Antibody variants against a Burkholderiales DUF2917 domain-containing protein

Target sequence: MPARRHQEHTMLIDVPRTRLLLQRGQISRLPEARATHLCSASGTLWITIDHDSRDIVLEPGQCFVVQTDEAVTVSALSGPAVLDLRPAAAGARQ

Starting antibody Fv, with each chain numbered sequentially: VH: QVQLVQSGAEVKKPGSSVKVSCKASGYTFTDYFSSWVRQAPGQGLEYLGIILPLYGTINYNEKFKGRVTITADKSTSTAYMELSSLRSEDTAVYYCARDNTFSSGDDYYDNVWGQGTMVTVSS VL: DVVMTQSPLSLPVTLGQPASISCRSSQSFDDEEILFFFYWFQQRPGQSPRRLIYEASKLDSGVPDRFSGSGSGTDFTLKISRVEAEDVGVYYCMQLLNNQGTFGQGTKLEIK

Computed backbone of the complex, before any changes:
Amino acid sequence: MPARRHQEHTMLIDVPRTRLLLQRGQISRLPEARATHLCSASGTLWITIDHDSRDIVLEPGQCFVVQTDEAVTVSALSGPAVLDLRPAAAGARQ
Amino acid sequence: QVQLVQSGAEVKKPGSSVKVSCKASGYTFTDYFSSWVRQAPGQGLEYLGIILPLYGTINYNEKFKGRVTITADKSTSTAYMELSSLRSEDTAVYYCARDNTFSSGDDYYDNVWGQGTMVTVSS
Amino acid sequence: DVVMTQSPLSLPVTLGQPASISCRSSQSFDDEEILFFFYWFQQRPGQSPRRLIYEASKLDSGVPDRFSGSGSGTDFTLKISRVEAEDVGVYYCMQLLNNQGTFGQGTKLEIK
């Protein structure tokens, strides 16, 4: 019997994670990503945000936290990449 | 417990559209991918697309891009798939599924399918 | 585009004997991160499909351990160590490429 059964009911855990495979030039559009951690699990990711002039580049192991309600576009910069989507704590999804 | 209930069978004419619904219960609908797969009579499975309502992410099978529209209504926990410009080749059973295909191993959940919706396209 | 080719397409098996199903992808899966997107499905007669294997080799919840998956590169295999009557059905490999699923044509497993 795992000792962690009690913690399965807390408000701070159990939000699913998502991984998406992106080939070079493929994009994934995330219109509702506020507070999401966007991480590279593999490869190099290029992130742009509507109405934001920054080009955000993630190498493997790097993350970016979306702090806007604007739509986010993620693409693979130089070859295949794996995007890991990690929701923030439950309150941050509001 | 976890359940996906699809709308009933439909008979359609070529050139028309069909919209199939998939009502989810027993889980937090917005936290999971909902995917759509079809199966023509006597044939294999064919993927149509996927939606994750939490992030507003939608991906379509390129074969159907332009004819398929996948949506979700968060307030009713219902996913929808609409296929337009129907052809006789679109005659199939259409399934929705709660899809853990993209989930990380630590957050794995069971893959659950709806009962299927037969769509018949005939002249 | 990607083609998934299964062999055999029909597989009659004696109860209690092993079964093996091959799937060849036209695209290589040599990177472990990319193997994350290779799957096996089972469809019993008259039922909705059920996912059996994710990440090429990991069993889904509730799948008996007589099922196993293996492979890399272009060649993948689903094995059943001892076939039971409930294993009758059609088996599909599937990969996600560009966030789209591509299924193999299916292998029908029957008890002879």
């Amino acid at each position: 019997m795992p000792a962690r059964r009690h913690q399965e009911h807390t408000m701070l855990i159990d939000v699913p994670r998502t991984r998406l495979l992106l080939q070079r030039g493929q994009i994934s559009r995330l219109p509702e990503a506020r507070a999401t951690h966007l991480c590279s699990a593999s490869g190099t990711l290029w992130i742009t945000i509507d109405h934001d002039s920054r080009d955000i580049v993630l190498e493997p192991g790097q993350c970016f936290v979306v702090q806007t309600d604007e739509a986010v576009t993620v693409s693979a910069l130089s070859g295949p990449a794996v995007l890991d989507l990690r929701p923030a704590a439950a309150g941050a999804r509001q | 417990q976890v359940q996906l209930v699809q709308s009933g069978a439909e008979v359609k004419k070529p050139g028309s559209s069909v919209k199939v619904s998939c009502k989810a219960s027993g889980y937090t609908f917005t936290d999971y991918f909902s995917s759509w797969v079809r199966q023509a009579p006597g044939q294999g499975l064919e993927y149509l697309g996927i939606i994750l309502p939490l992030y507003g992410t939608i991906n379509y099978n390129e074969k159907f891009k332009g004819r398929v529209t996948i949506t979700a209504d968060k307030s009713t926990s219902t996913a929808y798939m609409e296929l337009s410009s129907l052809r006789s080749e679109d005659t199939a059973v259409y399934y929705c599924a709660r899809d853990n295909t993209f989930s990380s191993g630590d957050d794995y959940y069971d893959n659950v399918w709806g009962q299927g919706t037969m769509v018949t396209v005939s002249s | 585009d990607v083609v998934m080719t299964q062999s055999p397409l029909s597989l009659p098996v004696t109860l209690g004997q092993p079964a093996s199903i091959s799937c060849r992808s036209s695209q290589s899966f040599d990177d472990e991160e990319i193997l994350f997107f290779f799957y096996w499905f089972q469809q019993r007669p008259g039922q909705s499909p059920r996912r059996l294997i994710y990440e090429a080799s990991k069993l889904d919840s509730g799948v008996p351990d007589r099922f196993s998956g293996s492979g890399s590169g272009t060649d993948f295999t689903l094995k059943i160590s001892r076939v039971e009557a409930e294993d009758v059905g059609v088996y599909y490999c599937m990969q996600l490429l560009n966030n789209q699923g591509t299924f193999g044509q299916g292998t029908k497993l029957e008890i002879k």

All structures and outcomes here are computed predictions, and no binding was measured.

Problem, round 1. Should I prioritize changing heavy-chain aspartate 107 to threonine and light-chain isoleucine 34 to phenylalanine? Asp107 forms a salt bridge with target Arg17, and Ile34 rests against target Leu21.

Solution. There is no particular reason to: predicted binding is about the same, so the starting design remains the baseline, the design to beat. Thr107 trades the salt bridge for contact with target Pro16, while Phe34 adds target Pro80. Gains and losses may cancel.

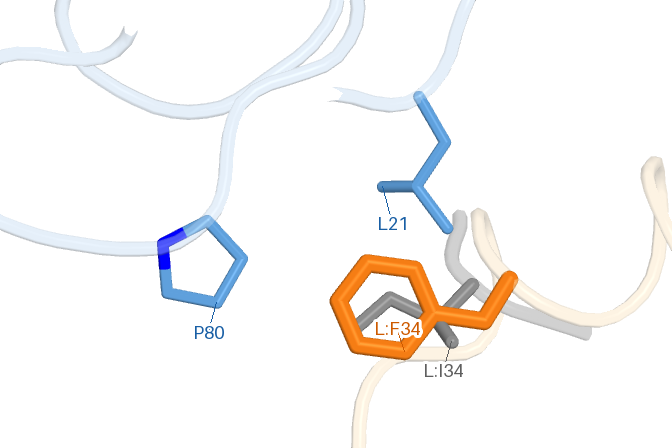
Light-chain isoleucine 34 (gray) to phenylalanine (orange), beside target Leu21 and Pro80 (blue). Each close-up shows one of several predicted models, with close polar atoms joined by dashes; some don't hold up in repeat predictions, and the text doesn't count them.

Problem, round 2. Would changing light-chain glutamate 33 to aspartate and isoleucine 34 to alanine be preferred over the baseline? Glu33 pairs with target Arg19 and touches target Ser42, while Ile34 meets target Leu21.

Solution. No, the baseline is predicted to bind better. The variant cannot be placed reliably, perhaps because the shorter side chains cannot reach their partners.

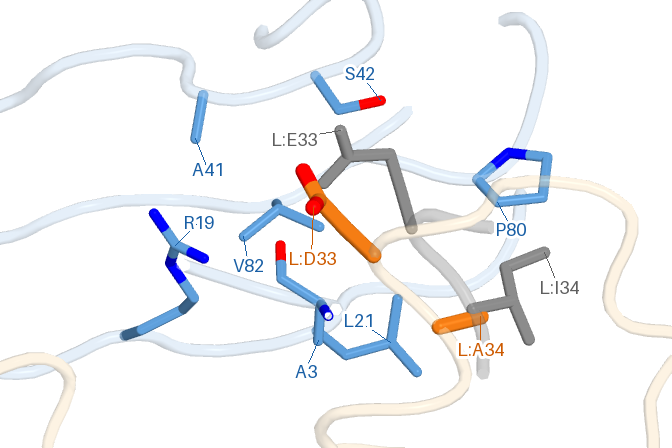
Light-chain glutamate 33 to aspartate and isoleucine 34 to alanine, near target Arg19, Leu21 and Ser42.

Problem, round 3. Does changing heavy-chain serine 103 to arginine and serine 104 to valine reduce binding? Both serines only graze target Arg17.

Solution. No, modelled binding roughly holds, and the baseline stays. Arg103 touches target Pro16 and hydrogen-bonds to the target's Arg17 backbone, while Val104 meets target Arg19. However, the antibody shifts and loses contacts, including the light-chain Glu33 salt bridge, which may offset these gains.

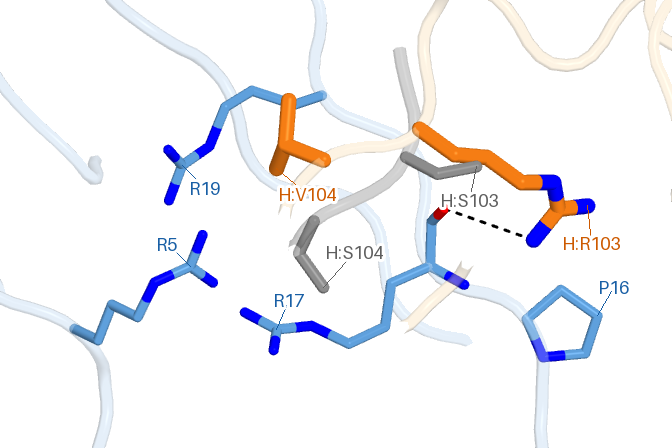
Heavy-chain serine 103 to arginine and serine 104 to valine, near target Pro16, Arg17 and Arg19.

Problem, round 4. What is the expected outcome of changing light-chain phenylalanine 37 to methionine and asparagine 99 to histidine? Phe37 lies across target Arg19, Leu20 and Leu21, and Asn99 touches that same Leu20.

Solution. Binding is probably unchanged, so neither replacement is kept. His99 still touches target Leu20, but Met37 finds no stable partner and the antibody shifts. The contacts do not explain why this is tolerated.

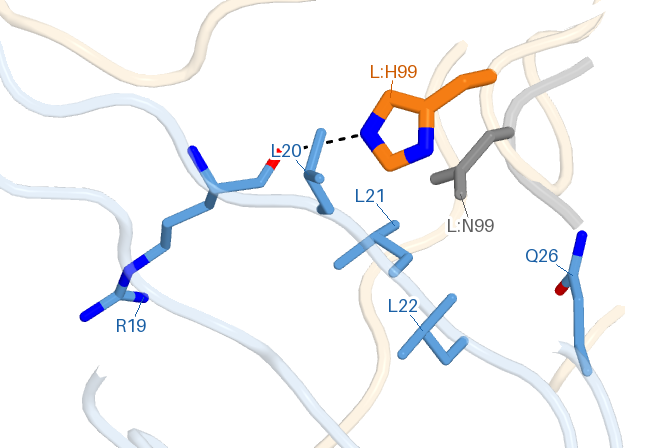
Light-chain asparagine 99 to histidine, near target Leu20, Leu22 and Gln26.

Problem, round 5. What is the binding consequence of changing heavy-chain tyrosine 55 to phenylalanine and threonine 57 to leucine? Tyr55 sits against target Thr36 and Leu85 and shares a backbone hydrogen bond with target Glu32. Thr57 touches target Leu30.

Solution. Predicted binding is essentially unaltered, and the baseline stands. Phe55 keeps the packing but loses the hydrogen bond, while Leu57 reaches target Leu20 as well as Leu30, possibly compensating.

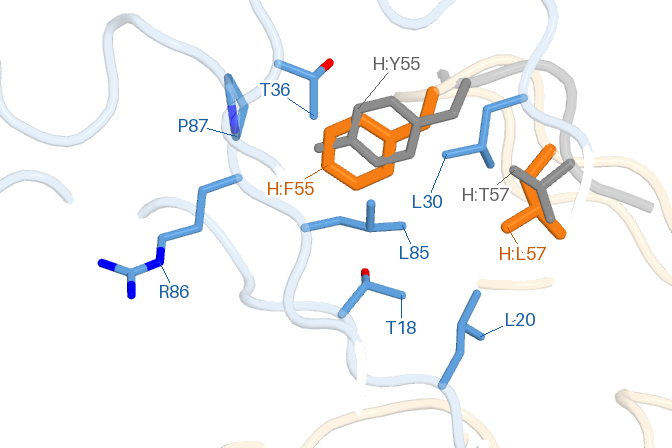
Heavy-chain tyrosine 55 to phenylalanine and threonine 57 to leucine, near target Leu20, Leu30, Thr36 and Leu85.

Problem, round 6. Would changing heavy-chain tyrosine 55 to phenylalanine and serine 103 to glutamate disrupt binding? Tyr55 contacts target Glu32, Thr36 and Leu85, while Ser103 brushes target Arg17.

Solution. Yes, modelled binding weakens, and the pair is dropped. No dependable arrangement emerges. Phe55 was tolerated earlier, which casts suspicion on Glu103, although Leu57 may then have masked a cost.

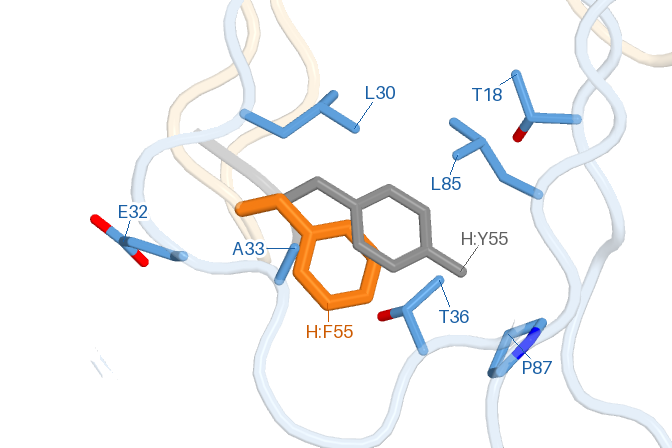
Heavy-chain tyrosine 55 to phenylalanine, overlaid on the baseline pose near target Glu32, Thr36 and Leu85.

Problem, round 7. Should I prioritize changing heavy-chain tyrosine 55 to arginine and light-chain asparagine 98 to valine? Tyr55 leans on target Thr36 and Leu85, and Asn98 on target Gln26.

Solution. No, deprioritize it, as predicted binding falls. The new contacts are uncertain. Charged arginine may suit the largely nonpolar patch poorly, or valine may be a poor neighbour for polar glutamine.

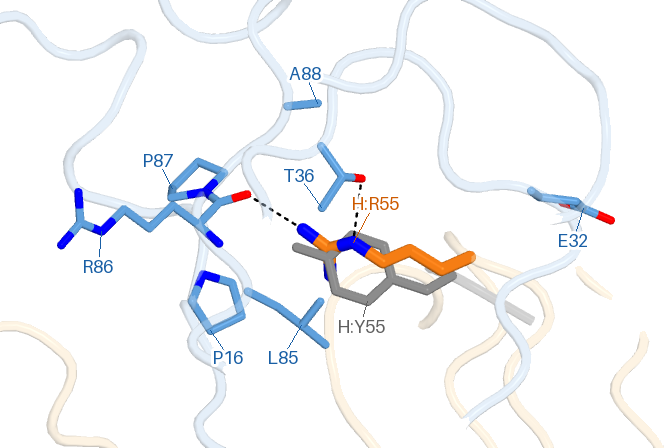
Heavy-chain tyrosine 55 to arginine, near target Glu32, Thr36 and Leu85.

Problem, round 8. Would changing heavy-chain aspartate 107 to proline be preferred over the baseline? The aspartate pairs with target Arg17.

Solution. No, neither is predicted to bind better, so the baseline remains. Proline cannot form a salt bridge, suggesting this one is dispensable, though the variant's placement is uncertain.

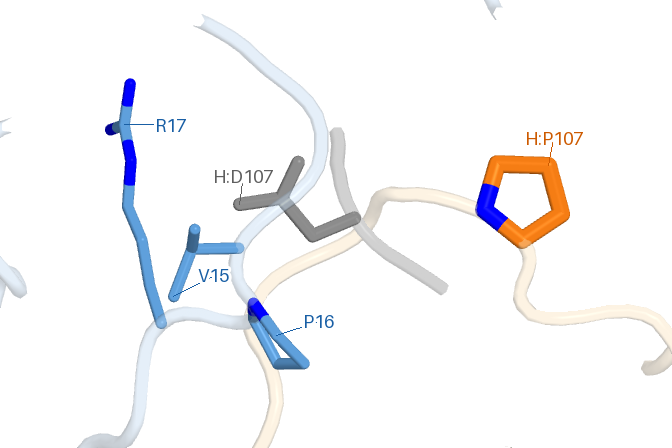
Heavy-chain aspartate 107 to proline, overlaid on the baseline pose near target Val15, Pro16 and Arg17.

Problem, round 9. Does changing heavy-chain tyrosine 55 to phenylalanine and light-chain leucine 97 to phenylalanine reduce binding? Tyr55 meets target Glu32, Thr36 and Leu85, and Leu97 meets target Gln23.

Solution. Yes, it reduces computed binding and is set aside. There is no trustworthy pose to inspect. A ring at light-chain 97 may be too bulky, but the two effects cannot be separated.

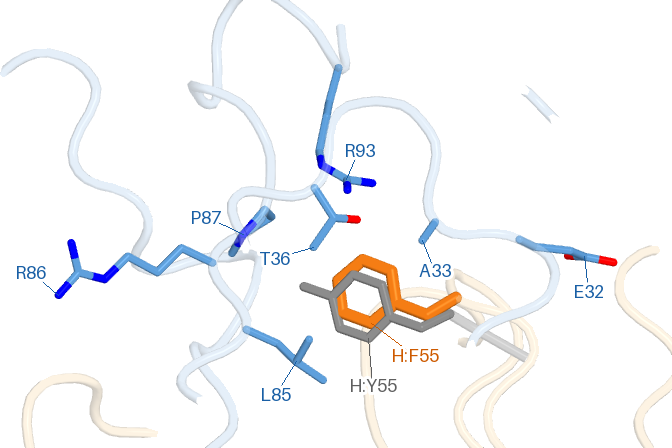
Heavy-chain tyrosine 55 to phenylalanine, near target Glu32, Thr36 and Leu85.

Problem, round 10. What is the expected outcome of changing heavy-chain leucine 52 to tyrosine? This CDR-H2 leucine rests on target Thr18.

Solution. Diminished binding is expected, so leucine stays. The variant has no well-defined fit, possibly because the larger, rigid ring crowds the target strand.

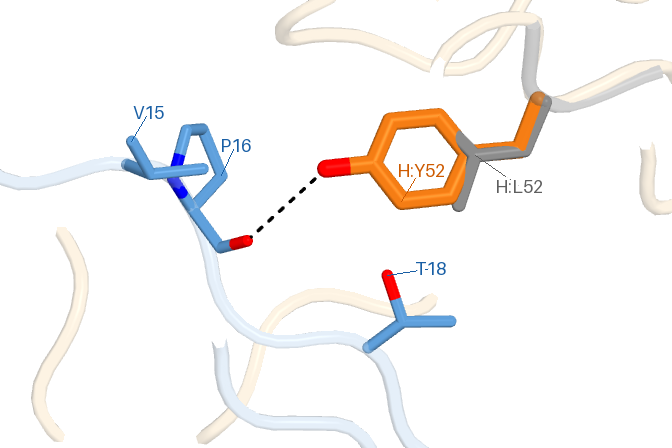
Heavy-chain leucine 52 to tyrosine, near target Val15, Pro16 and Thr18.

Problem, round 11. What follows for binding from changing heavy-chain glycine 56 to tyrosine and light-chain phenylalanine 37 to tryptophan? Gly56 skims target Arg29, Pro31 and Glu32, while Phe37 covers target Arg19 through Leu21.

Solution. Predicted binding is reduced, and neither replacement is kept. The contacts cannot be read reliably. Either larger residue might clash, and losing glycine could strain its loop.

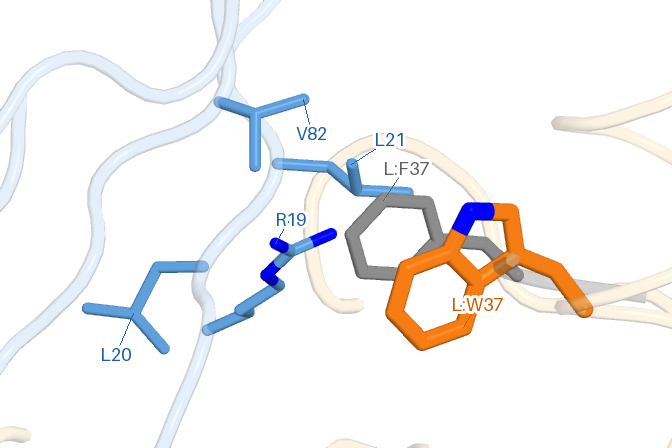
Light-chain phenylalanine 37 to tryptophan, near target Arg19, Leu20, Leu21 and Val82.

Problem, round 12. Would changing light-chain phenylalanine 36 to arginine and leucine 97 to valine disrupt binding? Phe36 hardly reaches target Arg19, and Leu97 touches target Gln23.

Solution. No, it enhances predicted binding and becomes the baseline. Val97 contacts target Leu21 as well as Gln23, so a compact side chain may fit better. Arg36 puts a positive charge near positive target Arg19, and heavy-chain Leu52 loses target Thr18, so the contacts explain the gain only partly. Neither replacement can be credited alone.

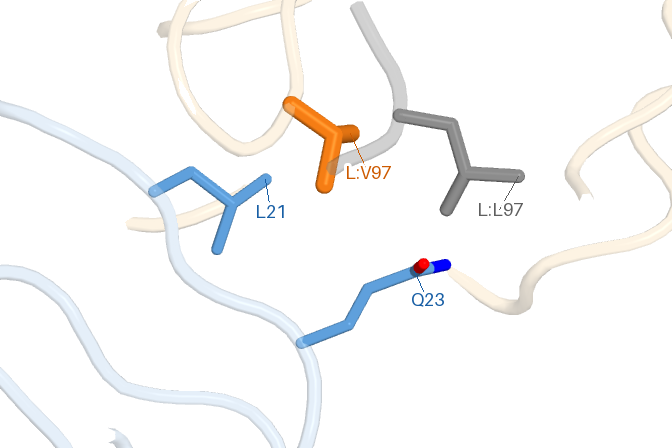
Light-chain leucine 97 to valine, beside target Leu21 and Gln23.

Problem, round 13. Should I prioritize changing heavy-chain threonine 57 to leucine? In the new baseline, Thr57 only skirts target Ser28 through Pro31.

Solution. Yes, predicted binding rises, and Leu57 joins the baseline. It settles against target Leu30, probably giving better hydrophobic contact than short, polar threonine. In round 5, the accompanying Phe55 or the different light chain may have hidden this benefit.

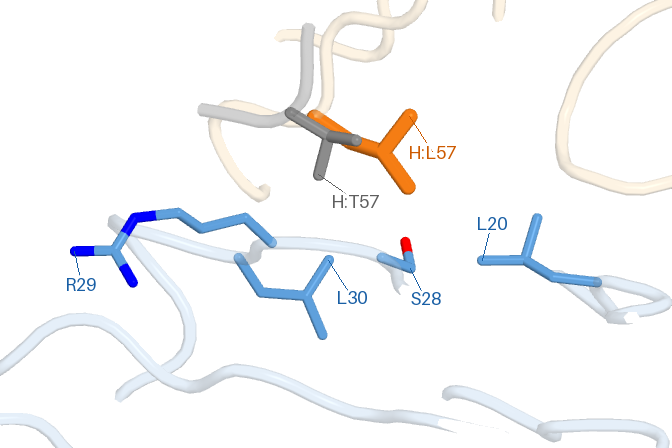
Heavy-chain threonine 57 to leucine, near target Leu20, Ser28, Arg29 and Leu30.

Problem, round 14. Would changing heavy-chain aspartate 107 to tryptophan be preferred over the baseline? Asp107 now makes only glancing contact with target Met11 and Arg17.

Solution. No, the baseline is predicted to bind better and is retained. Trp107 lies against target Leu12. Since uncharged threonine and proline were tolerated in the starting design, bulk seems a likelier cause than lost charge.

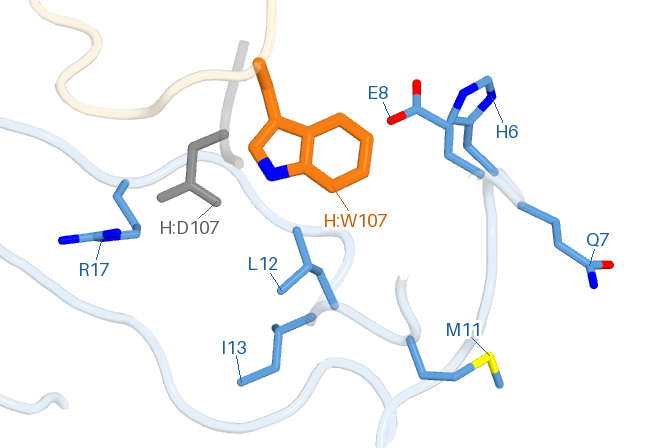
Heavy-chain aspartate 107 to tryptophan, near target Met11, Leu12 and Arg17.

Problem, round 15. Does changing heavy-chain phenylalanine 102 to glycine and light-chain isoleucine 34 to methionine reduce binding? Phe102 presses on target Arg19 and Leu20, and Ile34 on target Leu21.

Solution. No, it increases modelled binding, and both replacements are kept. Gly102 hydrogen-bonds through its backbone to target Arg19, and Met34 spans target Leu21 and Pro80. Heavy-chain Asp107 gains a salt bridge to target Arg19, while light-chain Phe29 and Glu33 reach target Leu21 and Val82, respectively. Removing the ring may let CDR-H3 settle closer, though flexible methionine could also contribute.

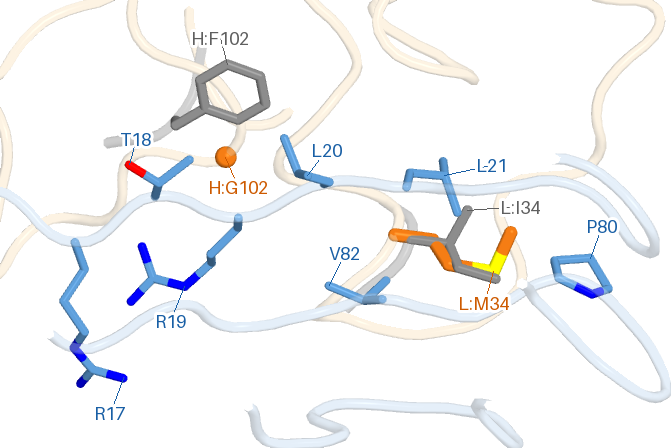
Heavy-chain phenylalanine 102 to glycine and light-chain isoleucine 34 to methionine, near target Arg19, Leu21 and Pro80.

This variant is the best overall and is predicted to bind far better than the start. It carries heavy-chain Leu57 and Gly102 with light-chain Met34, Arg36 and Val97.

Final sequence: VH: QVQLVQSGAEVKKPGSSVKVSCKASGYTFTDYFSSWVRQAPGQGLEYLGIILPLYGLINYNEKFKGRVTITADKSTSTAYMELSSLRSEDTAVYYCARDNTGSSGDDYYDNVWGQGTMVTVSS VL: DVVMTQSPLSLPVTLGQPASISCRSSQSFDDEEMLRFFYWFQQRPGQSPRRLIYEASKLDSGVPDRFSGSGSGTDFTLKISRVEAEDVGVYYCMQLVNNQGTFGQGTKLEIK

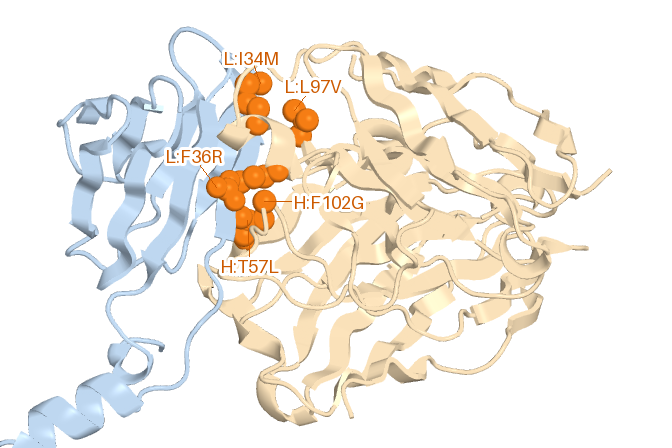
The final complex, with the target pale blue, the antibody pale orange and the changed side chains as orange spheres.

What does this target want from a binder? The predictions favor nonpolar cover for its strand from Thr18 to Leu21 and for its nearby Leu30. Heavy-chain Phe33, Leu52 and Leu57 cover target Thr18, Leu20 and Leu30, while light-chain Phe29, Met34, Phe37 and Val97 surround target Leu21. Aromatic heavy-chain Tyr55 covers target Thr36 and Leu85.

They also favor polar partners around that core. Target Arg19 takes hydrogen bonds from heavy-chain Thr101 and Gly102 and a salt bridge from heavy-chain Asp107. Light-chain Asn98 and Asn99 hydrogen-bond to target Gln23 and Ser28, respectively.

The clearest things to avoid are tyrosine at heavy-chain 52 and tryptophan at heavy-chain 107, each unfavorable alone. With less certainty, paired replacements argue against shortening light-chain 33 and 34, enlarging heavy-chain 56 or light-chain 37 and 97, and replacing heavy-chain Tyr55.